Target, a polymerase nucleotidyl transferase domain-containing protein from unclassified Halobacteriales (the sequence may be one domain of it): MNDRVIRRACEAIDDIAARHALAIERIVVFGSYTREDDDETSDLDVVVVSPDWADETDRYARPIPLLLKWPREELPVPDIVPLTPEEFERRSNEEHDIVRTAVRTGLTVEP
Starting binder, a nanobody (VHH) of 122 residues: QVQLVESGGGSAQPGGSLRLSCAVSGSISSKALLGWFRQAPGKQRELVARIAAAGDGTNYADSVKGRFTISRDNGWNTVYLQSNSLKPEDSAVYYCNVAIRRSVFGRAENYWGQGTQVTVSS

Predicted starting complex, target first:
């Protein structure tokens, strides 16, 4: 379990988001970083939920501010799933959706 | 223990301008977000503009981009919304907001002003 890395990654998301006036509703860390015995080669998988992305339908544009400022020398670069609250609610309730799996098996960090 | 007092609301003609001010008292963190929301009758409160307490970050609703400008003074004492090219659909009660996030991953605390009415003639 990489609790220190997870905490620091969530703090980095919060810090970068605040500097860009991006409201963060929820962060869910999932995948190999949440497993006890699989942490050396792992991608950091993170669902990030923001109401401010309702006007940004290009999902590839959503995480750019976070990725440009990411502290790469200190933390693994995250794979971000950038959702609006409405998308998060819908996908969290869809059978076989990775977001539902992330919510059920991941670590939720409220902002 | 953050208190917010809006001023500058009133009536305007289409195409006119109003400058809203929000006096902020109390302690806020450098991670705080300061902003303006609005609520028209029968509608939910919606974001108009937000500015970071530190740095230069801003965020605007699409409906006001290019027409409204949010700003603040150096000490977080006052948040401004310069509202230009006003339209009848901008008529609403405008609320100042401060959202403060705790570093211990608690929920954001939201503080709201009393609201100030903006009315744009149709």
């Amino acid at each position: 379990m990489n609790d220190r890395v997870i905490r620091r990654a969530c703090e980095a998301i919060d810090d970068i988001a605040a500097r860009h006036a991006l409201a963060i509703e929820r962060i869910v860390v999932f995948g190999s970083y949440t497993r006890e015995d699989d942490d050396e080669t792992s991608d950091l998988d993170v669902v990030v939920v923001s109401p401010d992305w309702a006007d940004e339908t290009d999902r590839y544009a959503r995480p750019i501010p976070l990725l440009l400022k990411w502290p790469r020398e200190e933390l693994p670069v995250p794979d971000i799933v950038p959702l609006t609250p409405e998308e998060f609610e819908r996908r969290s309730n869809e059978e076989h959706d990775i977001v539902r799996t992330a919510v059920r098996t991941g670590l939720t960090v409220e902002p | 223990q953050v208190q917010l007092v809006e001023s500058g609301g009133g009536s305007a003609q289409p195409g006119g301008s109003l400058r809203l001010s929000c006096a902020v008292s109390g302690s806020i963190s450098s991670k705080a977000l300061l902003g303006w929301f609005r609520q028209a009758p029968g509608k939910q409160r919606e974001l108009v503009a937000r500015i970071a307490a530190a740095g230069d970050g801003t965020n605007y609703a699409d409906s006001v981009k290019g027409r409204f400008t949010i700003s603040r003074d150096n000490g977080w004492n006052t948040v401004y919304l310069q509202s230009n090219s006003l339209k009848p659909e901008d008529s609403a009660v405008y609320y100042c907001n401060v959202a403060i996030r705790r570093s211990v991953f608690g929920r954001a605390e939201n503080y709201w002003g009393q609201g100030t009415q903006v009315t744009v003639s149709s």

Both chains were numbered sequentially from their first residue, so the nanobody numbers do not follow an antibody scheme. Every structure and every verdict on binding described here was computed; none was measured.

The site on the target combined a helix, a neighboring loop and the edge of a strand. The helix supplied Ile6, Arg7, Cys10, Glu11, Asp14, Asp15, Ala18, Arg19 and His20, and the loop after it Ala21, Leu22, Ala23 and Ile24. Glu25, Arg26, Ile27 and Val29 lay on strands, Asp52 on another helix, and Leu107, Thr108 and Val109 in a loop near the C-terminus. The surface therefore offered acidic groups, small apolar patches and a few basic residues.

In the starting model, three binder arginines and a lysine paired with target acids: Lys31 (CDR1) with Asp15, Arg50 (CDR2) with Asp52, Arg101 (CDR3) with Asp14, and Arg107 (CDR3) with Glu110. Binder Leu33 lay against target Ala18, Ala21 and Ala23, and binder Phe105 against Arg7, Cys10 and Val109. In CDR2, Ala52 touched Arg19 and Ala21, Gly57 made a backbone-to-backbone hydrogen bond with Arg19, and Asn59 hydrogen-bonded to Asp52. Each trial below altered the current lead, which at first was this starting design.

## Trial 1: Leu34→Met / Val104→Ala

This trial combined a CDR1 replacement, Leu34→Met, with a CDR3 replacement, Val104→Ala. Predicted binding was essentially unchanged, and the current lead was kept. Residue 34 had no steady contact with the target before or after. Ala104 newly touched target Cys10 and Glu11, while the neighboring Phe105 lost its contact with Cys10. The gain and the loss may have offset each other, though the pair was not separated.

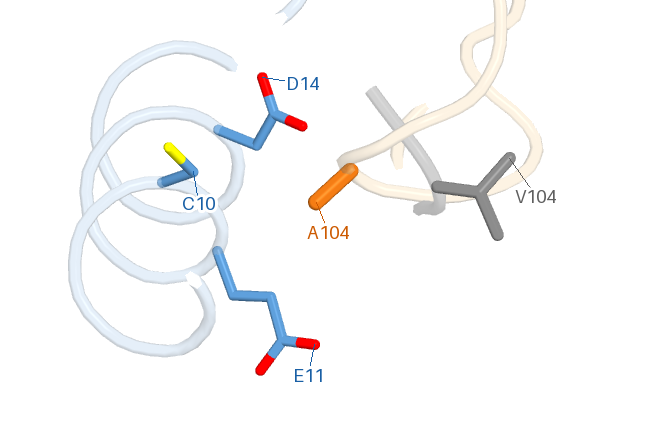
Val104→Ala near target Cys10, Glu11 and Asp14, with the old side chain in gray, the new one in orange and the target residues in blue. Dashes in these pictures mark polar contacts in a single prediction; the text follows the consensus of the predictions, so the two can differ.

## Trial 2: Arg50→Ile

Arg50→Ile exchanged a charged CDR2 side chain for an apolar one. The variant was predicted to bind worse, so Arg50 stayed. In the lead, Arg50 lay against target Ala21 and formed a salt bridge with Asp52. The model of the variant was too uncertain to assign contacts to Ile50. A likely reason for the decline is that isoleucine has no charge to offer Asp52.

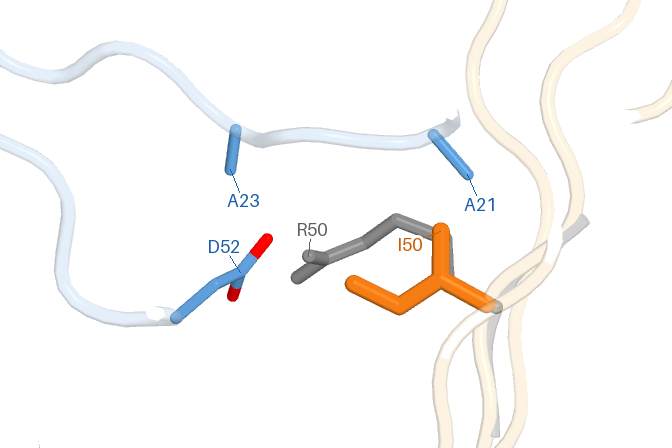
Arg50→Ile, with the variant laid onto the earlier design's model, beside target Ala21, Ala23 and Asp52.

## Trial 3: Gly57→Leu

Gly57→Leu put a bulky apolar side chain at a CDR2 position that had none. The modelled interface deteriorated, and glycine was retained. Gly57 had met the target through its backbone, in a hydrogen bond with the backbone of Arg19. No reliable contacts could be read for Leu57. The added bulk may have been hard to accommodate so close to the target.

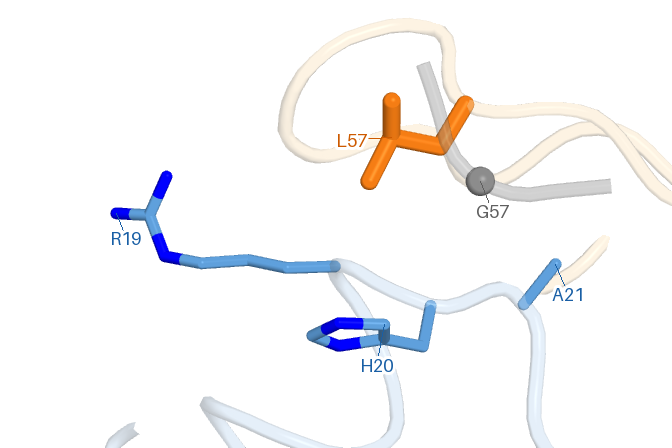
Gly57→Leu near target Arg19, His20 and Ala21.

## Trial 4: Lys31→Arg

Lys31→Arg kept the positive charge in CDR1 but changed the group that carried it. The variant scored level with the current lead, which was not replaced. Lys31 had paired with target Asp15; Arg31 instead made only faint contacts with Glu11, Asp14, Asp15 and Ala18. Elsewhere, binder Asp62 no longer sat close to the like-charged Asp55 of the target. Since both side chains are positive, either may suit this acidic stretch of helix about equally well.

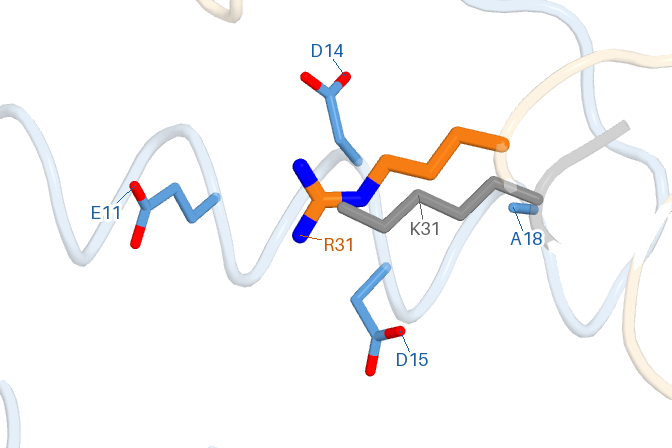
Lys31→Arg facing target Glu11, Asp14, Asp15 and Ala18.

## Trial 5: Arg50→Lys / Arg101→Tyr

Two arginines changed together: Arg50→Lys in CDR2 and Arg101→Tyr in CDR3. The double variant was predicted to destabilize the complex, and neither replacement was carried forward. Arg50 had bridged to target Asp52 and touched Ala21, while Arg101 had bridged to Asp14. Neither new side chain could be placed with confidence. Tyrosine has no positive charge for Asp14, which may have contributed, but lysine does keep one for Asp52, and the trial could not divide the loss between the two positions.

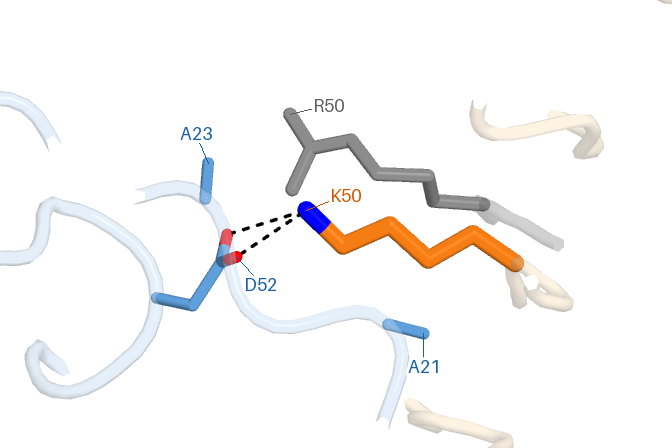
Arg50→Lys beside target Ala21, Ala23 and Asp52.

## Trial 6: Ser103→Asp

Ser103→Asp introduced a negative charge into CDR3. The variant was predicted to bind better than the starting design and became the current lead. Ser103 had made no steady contact, whereas Asp103 formed a salt bridge with target Arg7. That new pairing of opposite charges is the likeliest source of the gain. Other contacts shifted too: Arg50 now also lay against Asp52, Arg101 reached Ile27, and the Asn59 side chain exchanged its hydrogen bond to Asp52 for one to the backbone of Ala21. The close approach of binder Asp62 to target Asp55 also disappeared.

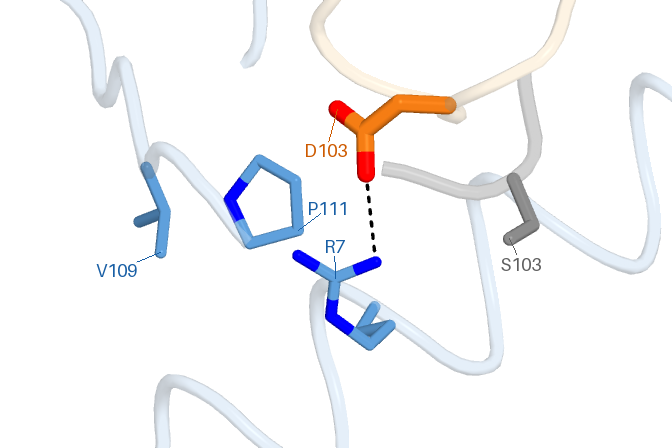
Ser103→Asp near target Arg7, Val109 and Pro111, with the old binder laid onto the new model.

## Trial 7: Arg50→Asn / Asp103→Ser

Arg50→Asn removed a charge from CDR2, and Asp103→Ser returned the CDR3 position to its original residue. The pair scored far below the current lead, which kept both Arg50 and Asp103. Before the change, Arg50 bridged to target Asp52 and lay against Ala21, Ala23 and Asp52, while Asp103 bridged to Arg7. Neither contact set could be traced in the variant. Both replacements gave up a charge that had an opposite partner on the target, a plausible reason for the large drop, although their separate shares remained unknown.

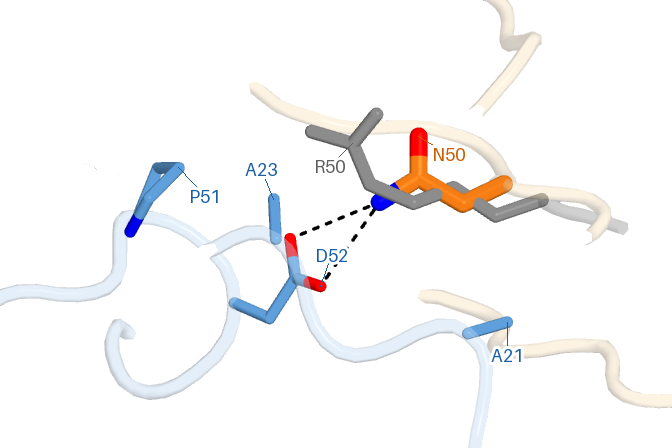
Arg50→Asn near target Ala21, Ala23, Pro51 and Asp52.

## Trial 8: Phe105→Met

Phe105→Met replaced an aromatic CDR3 side chain with a long, flexible apolar one. Predicted binding held steady, and phenylalanine remained in the lead. Phe105 had touched target Ile6, Arg7, Cys10 and Val109. Met105 kept Ile6 and Cys10, gave up Arg7 and Val109, and added Thr108. Methionine's length and apolar character may have let it fill much of the same space without an aromatic ring.

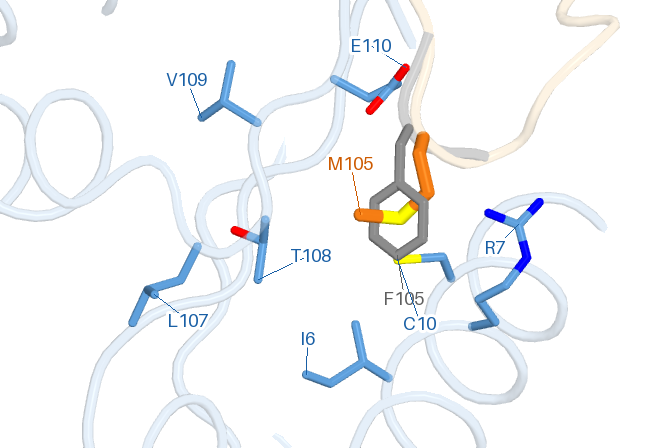
Phe105→Met among target Ile6, Arg7, Cys10, Leu107, Thr108, Val109 and Glu110.

## Trial 9: Gly57→Phe

Gly57→Phe tested a large aromatic side chain at the CDR2 glycine. The modelled interface deteriorated sharply, so Gly57 was kept. In this lead, the glycine made only light contact with target Arg19 and Ala21, and no dependable contacts emerged for Phe57. As with leucine at this position, crowding by a large side chain is a reasonable inference.

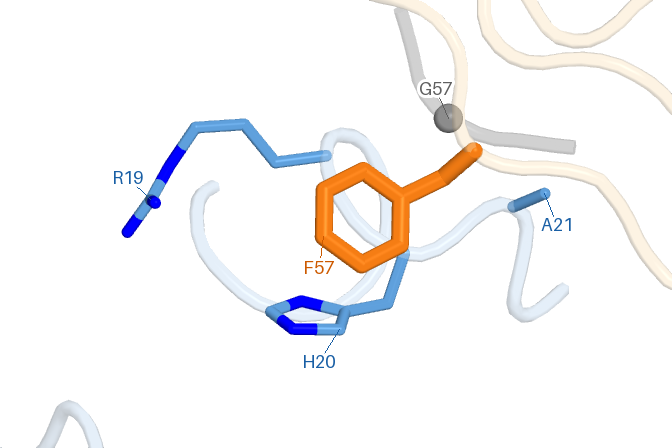
Gly57→Phe near target Arg19, His20 and Ala21.

## Trial 10: Ala108→Ile / Asn110→Met

Late in CDR3, Ala108→Ile and Asn110→Met both added apolar bulk. Together they left predicted binding about where it was, and the lead did not change. Ala108 had touched target Glu25 and shared a backbone-to-backbone hydrogen bond with it. Ile108 preserved both and added contact with Ile24, while Met110 lost the slight contact that Asn110 had made with Glu25. The extra apolar contact brought no visible benefit in this combination.

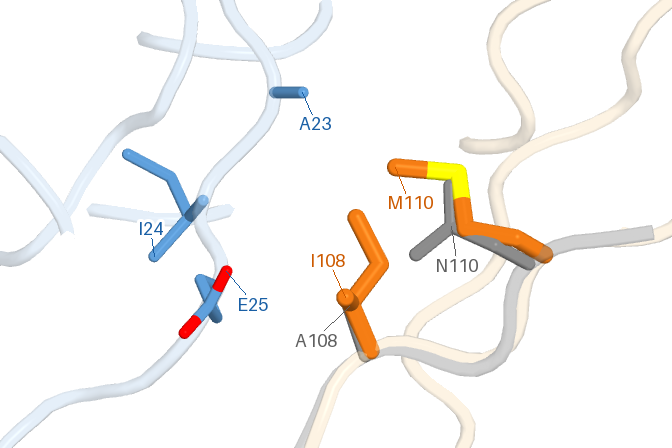
Ala108→Ile and Asn110→Met near target Ala23, Ile24 and Glu25.

## Trial 11: Phe105→Ile

Phe105→Ile placed a shorter, branched apolar side chain at the same CDR3 position. The variant was predicted to bind far worse, and Phe105 stayed. The phenylalanine's contacts with target Ile6, Arg7, Cys10 and Val109 had no trustworthy counterpart in the new model. Because the longer methionine had been tolerated here, isoleucine's shorter reach may be the problem, rather than the loss of aromaticity.

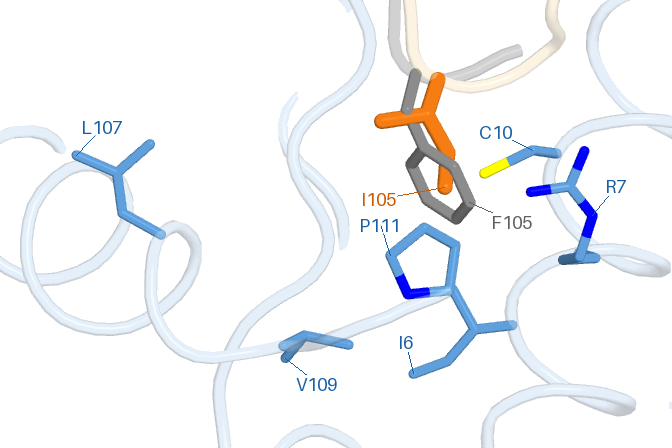
Phe105→Ile among target Ile6, Arg7, Cys10, Leu107, Val109 and Pro111.

## Trial 12: Asn59→Lys

Asn59→Lys exchanged a neutral polar CDR2 side chain for a positively charged one. The modelled interface improved, and Lys59 joined Asp103 in the current lead. Asn59 had touched Ala21 and hydrogen-bonded to its backbone; Lys59 lay against target Asp52 instead. The side chain of Arg50 took up a hydrogen bond to the backbone of Ala21, but lost its contacts with Ala23 and the packing part of its contact with Asp52. Leu33 also lost Leu22. A positive charge beside acidic Asp52 probably outweighed these losses.

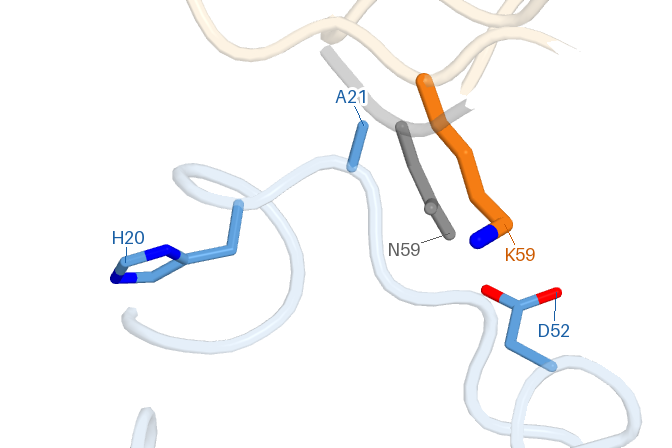
Asn59→Lys near target His20, Ala21 and Asp52.

## Trial 13: Ala99→Phe

Ala99→Phe enlarged a small side chain in CDR3. The variant scored above the current lead and replaced it, so Phe99 was carried forward. Ala99 had made no steady contact, whereas Phe99 covered target Ala23 and Ile24. Arg101 also gained contact with Glu25, and Phe105 with Cys10. Added apolar surface against Ala23 and Ile24 plausibly accounts for the improvement.

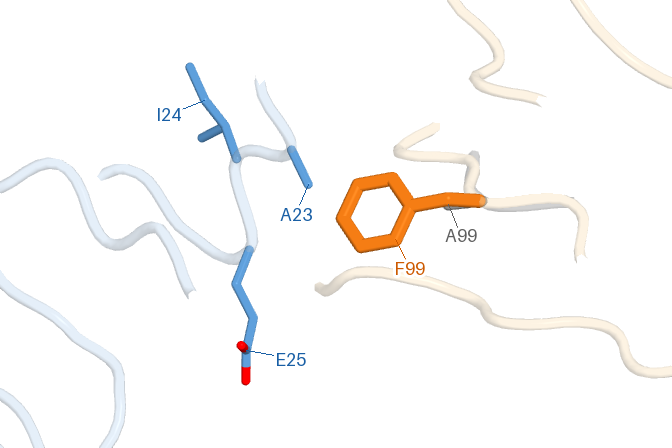
Ala99→Phe near target Ala23, Ile24 and Glu25.

## Trial 14: Lys59→His

Lys59→His revisited the CDR2 position with a side chain that is usually mostly neutral near physiological pH. Predicted binding was reduced, and Lys59 was kept. His59 actually made more contacts than lysine, touching target Ala21 and Asp52 and hydrogen-bonding to the backbone of Asp52. Leu33, Leu47 and Arg50 gained contacts with Leu22, Asp52 and Ala23 respectively. Against that, Arg50 lost its hydrogen bond to the backbone of Ala21, Arg101 lost Ile27 and Val104 lost Arg7. The weaker positive charge near Asp52 may have mattered more than the number of contacts.

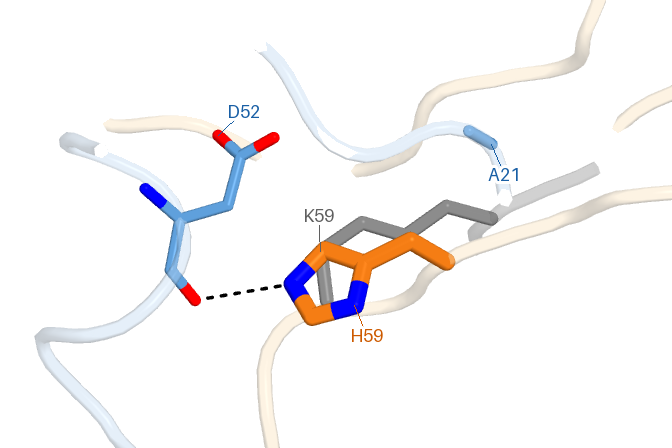
Lys59→His beside target Ala21 and Asp52.

## Trial 15: Arg101→Leu

Arg101→Leu kept a sizeable side chain in CDR3 but removed its charge. This was predicted to destabilize the complex severely, and arginine was retained. Arg101 had formed a salt bridge with target Asp14 while lying against Ile24, Glu25 and Ile27. Nothing firm could be said about where Leu101 settled. Leucine could in principle meet the apolar neighbors but not pair with Asp14, so the lost charge is the likelier cause.

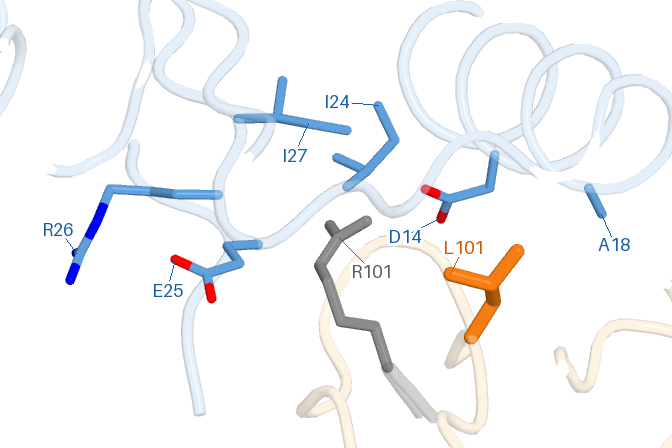
Arg101→Leu among target Asp14, Ala18, Ile24, Glu25, Arg26 and Ile27.

## Trial 16: Arg107→Ile

Arg107→Ile removed a positive charge from CDR3. It made no clear difference to predicted binding, and the lead stood. By this stage Arg107 no longer paired with Glu110 but sat close to target Arg26, a like charge. Ile107 lay against Arg26 instead. Relieving that repulsion might have been expected to help, yet the contacts did not show why it brought no gain.

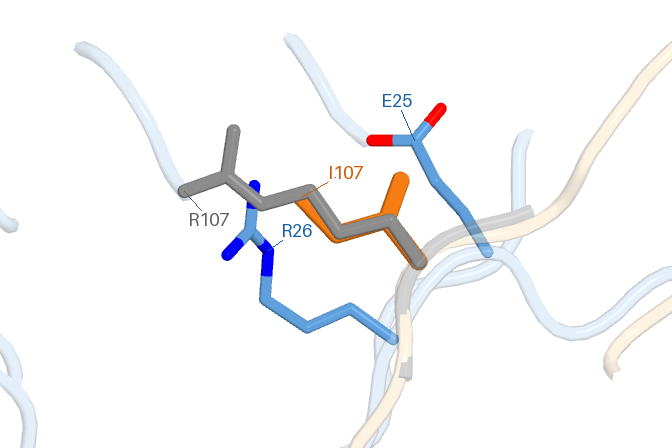
Arg107→Ile near target Glu25 and Arg26.

## Trial 17: Ala53→Leu / Arg107→Pro

Ala53→Leu in CDR2 was paired with Arg107→Pro in CDR3. Together they were predicted to stabilize the complex, and both entered the current lead. Residue 53 had no steady contact with the target in either form. Pro107 left the neighborhood of Arg26 and made only slight contact with Val109, while Ala52 gained contact with Arg19. These modest changes did not explain the improvement, and the trial did not show which replacement was responsible.

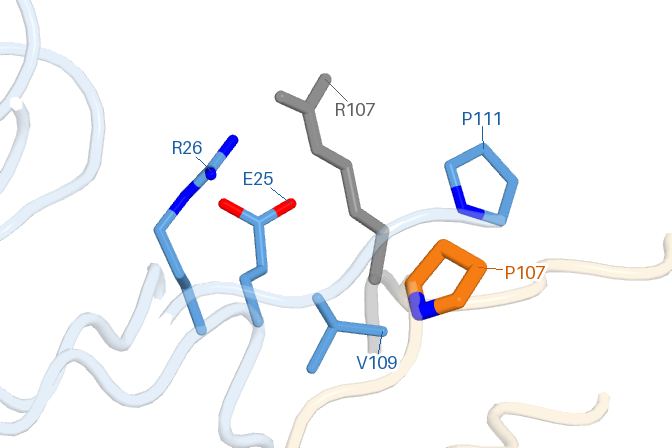
Arg107→Pro near target Glu25, Arg26, Val109 and Pro111.

## The final design

The last lead was the best design overall. It carried Ala53→Leu, Asn59→Lys, Ala99→Phe, Ser103→Asp and Arg107→Pro, and was predicted to bind far better than the starting nanobody.

Final binder: QVQLVESGGGSAQPGGSLRLSCAVSGSISSKALLGWFRQAPGKQRELVARIALAGDGTKYADSVKGRFTISRDNGWNTVYLQSNSLKPEDSAVYYCNVFIRRDVFGPAENYWGQGTQVTVSS

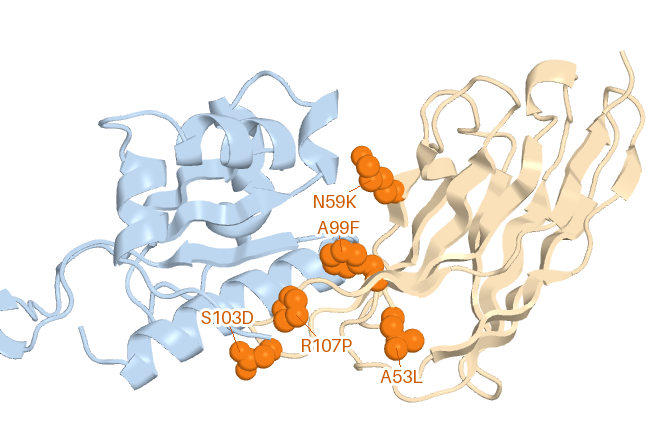
The whole final complex, with the target in pale blue, the binder in pale orange and the side chains that differ from the start as orange spheres.

## What this target wants from a binder

The predictions favored positive charge opposite the target's acids. Arg101, paired with Asp14, was the clearest case, since leucine alone there was heavily penalized. Arg50, paired with Asp52, was also best left as arginine: isoleucine alone was worse, while lysine and asparagine failed only in combination with other changes. At position 59, lysine near Asp52 was preferred to both asparagine and histidine. At position 31, facing Asp15, lysine and arginine were equally acceptable.

Negative charge was favored at position 103, where aspartate met target Arg7. Apolar side chains suited two other places in CDR3. Phenylalanine at 99 covered Ala23 and Ile24, and position 105 accepted phenylalanine or methionine against the Cys10 region, but not the shorter isoleucine.

Position 57 was best kept as glycine, because both large side chains tried there were unfavorable. The predictions also advised against neutralizing Arg101 or Arg50. Leucine at 53 and proline at 107 were favored only as a pair, so neither should be treated as a proven rule, even as a prediction. Contact counts alone were a poor guide: His59 touched more of the target than Lys59, yet was predicted to bind worse.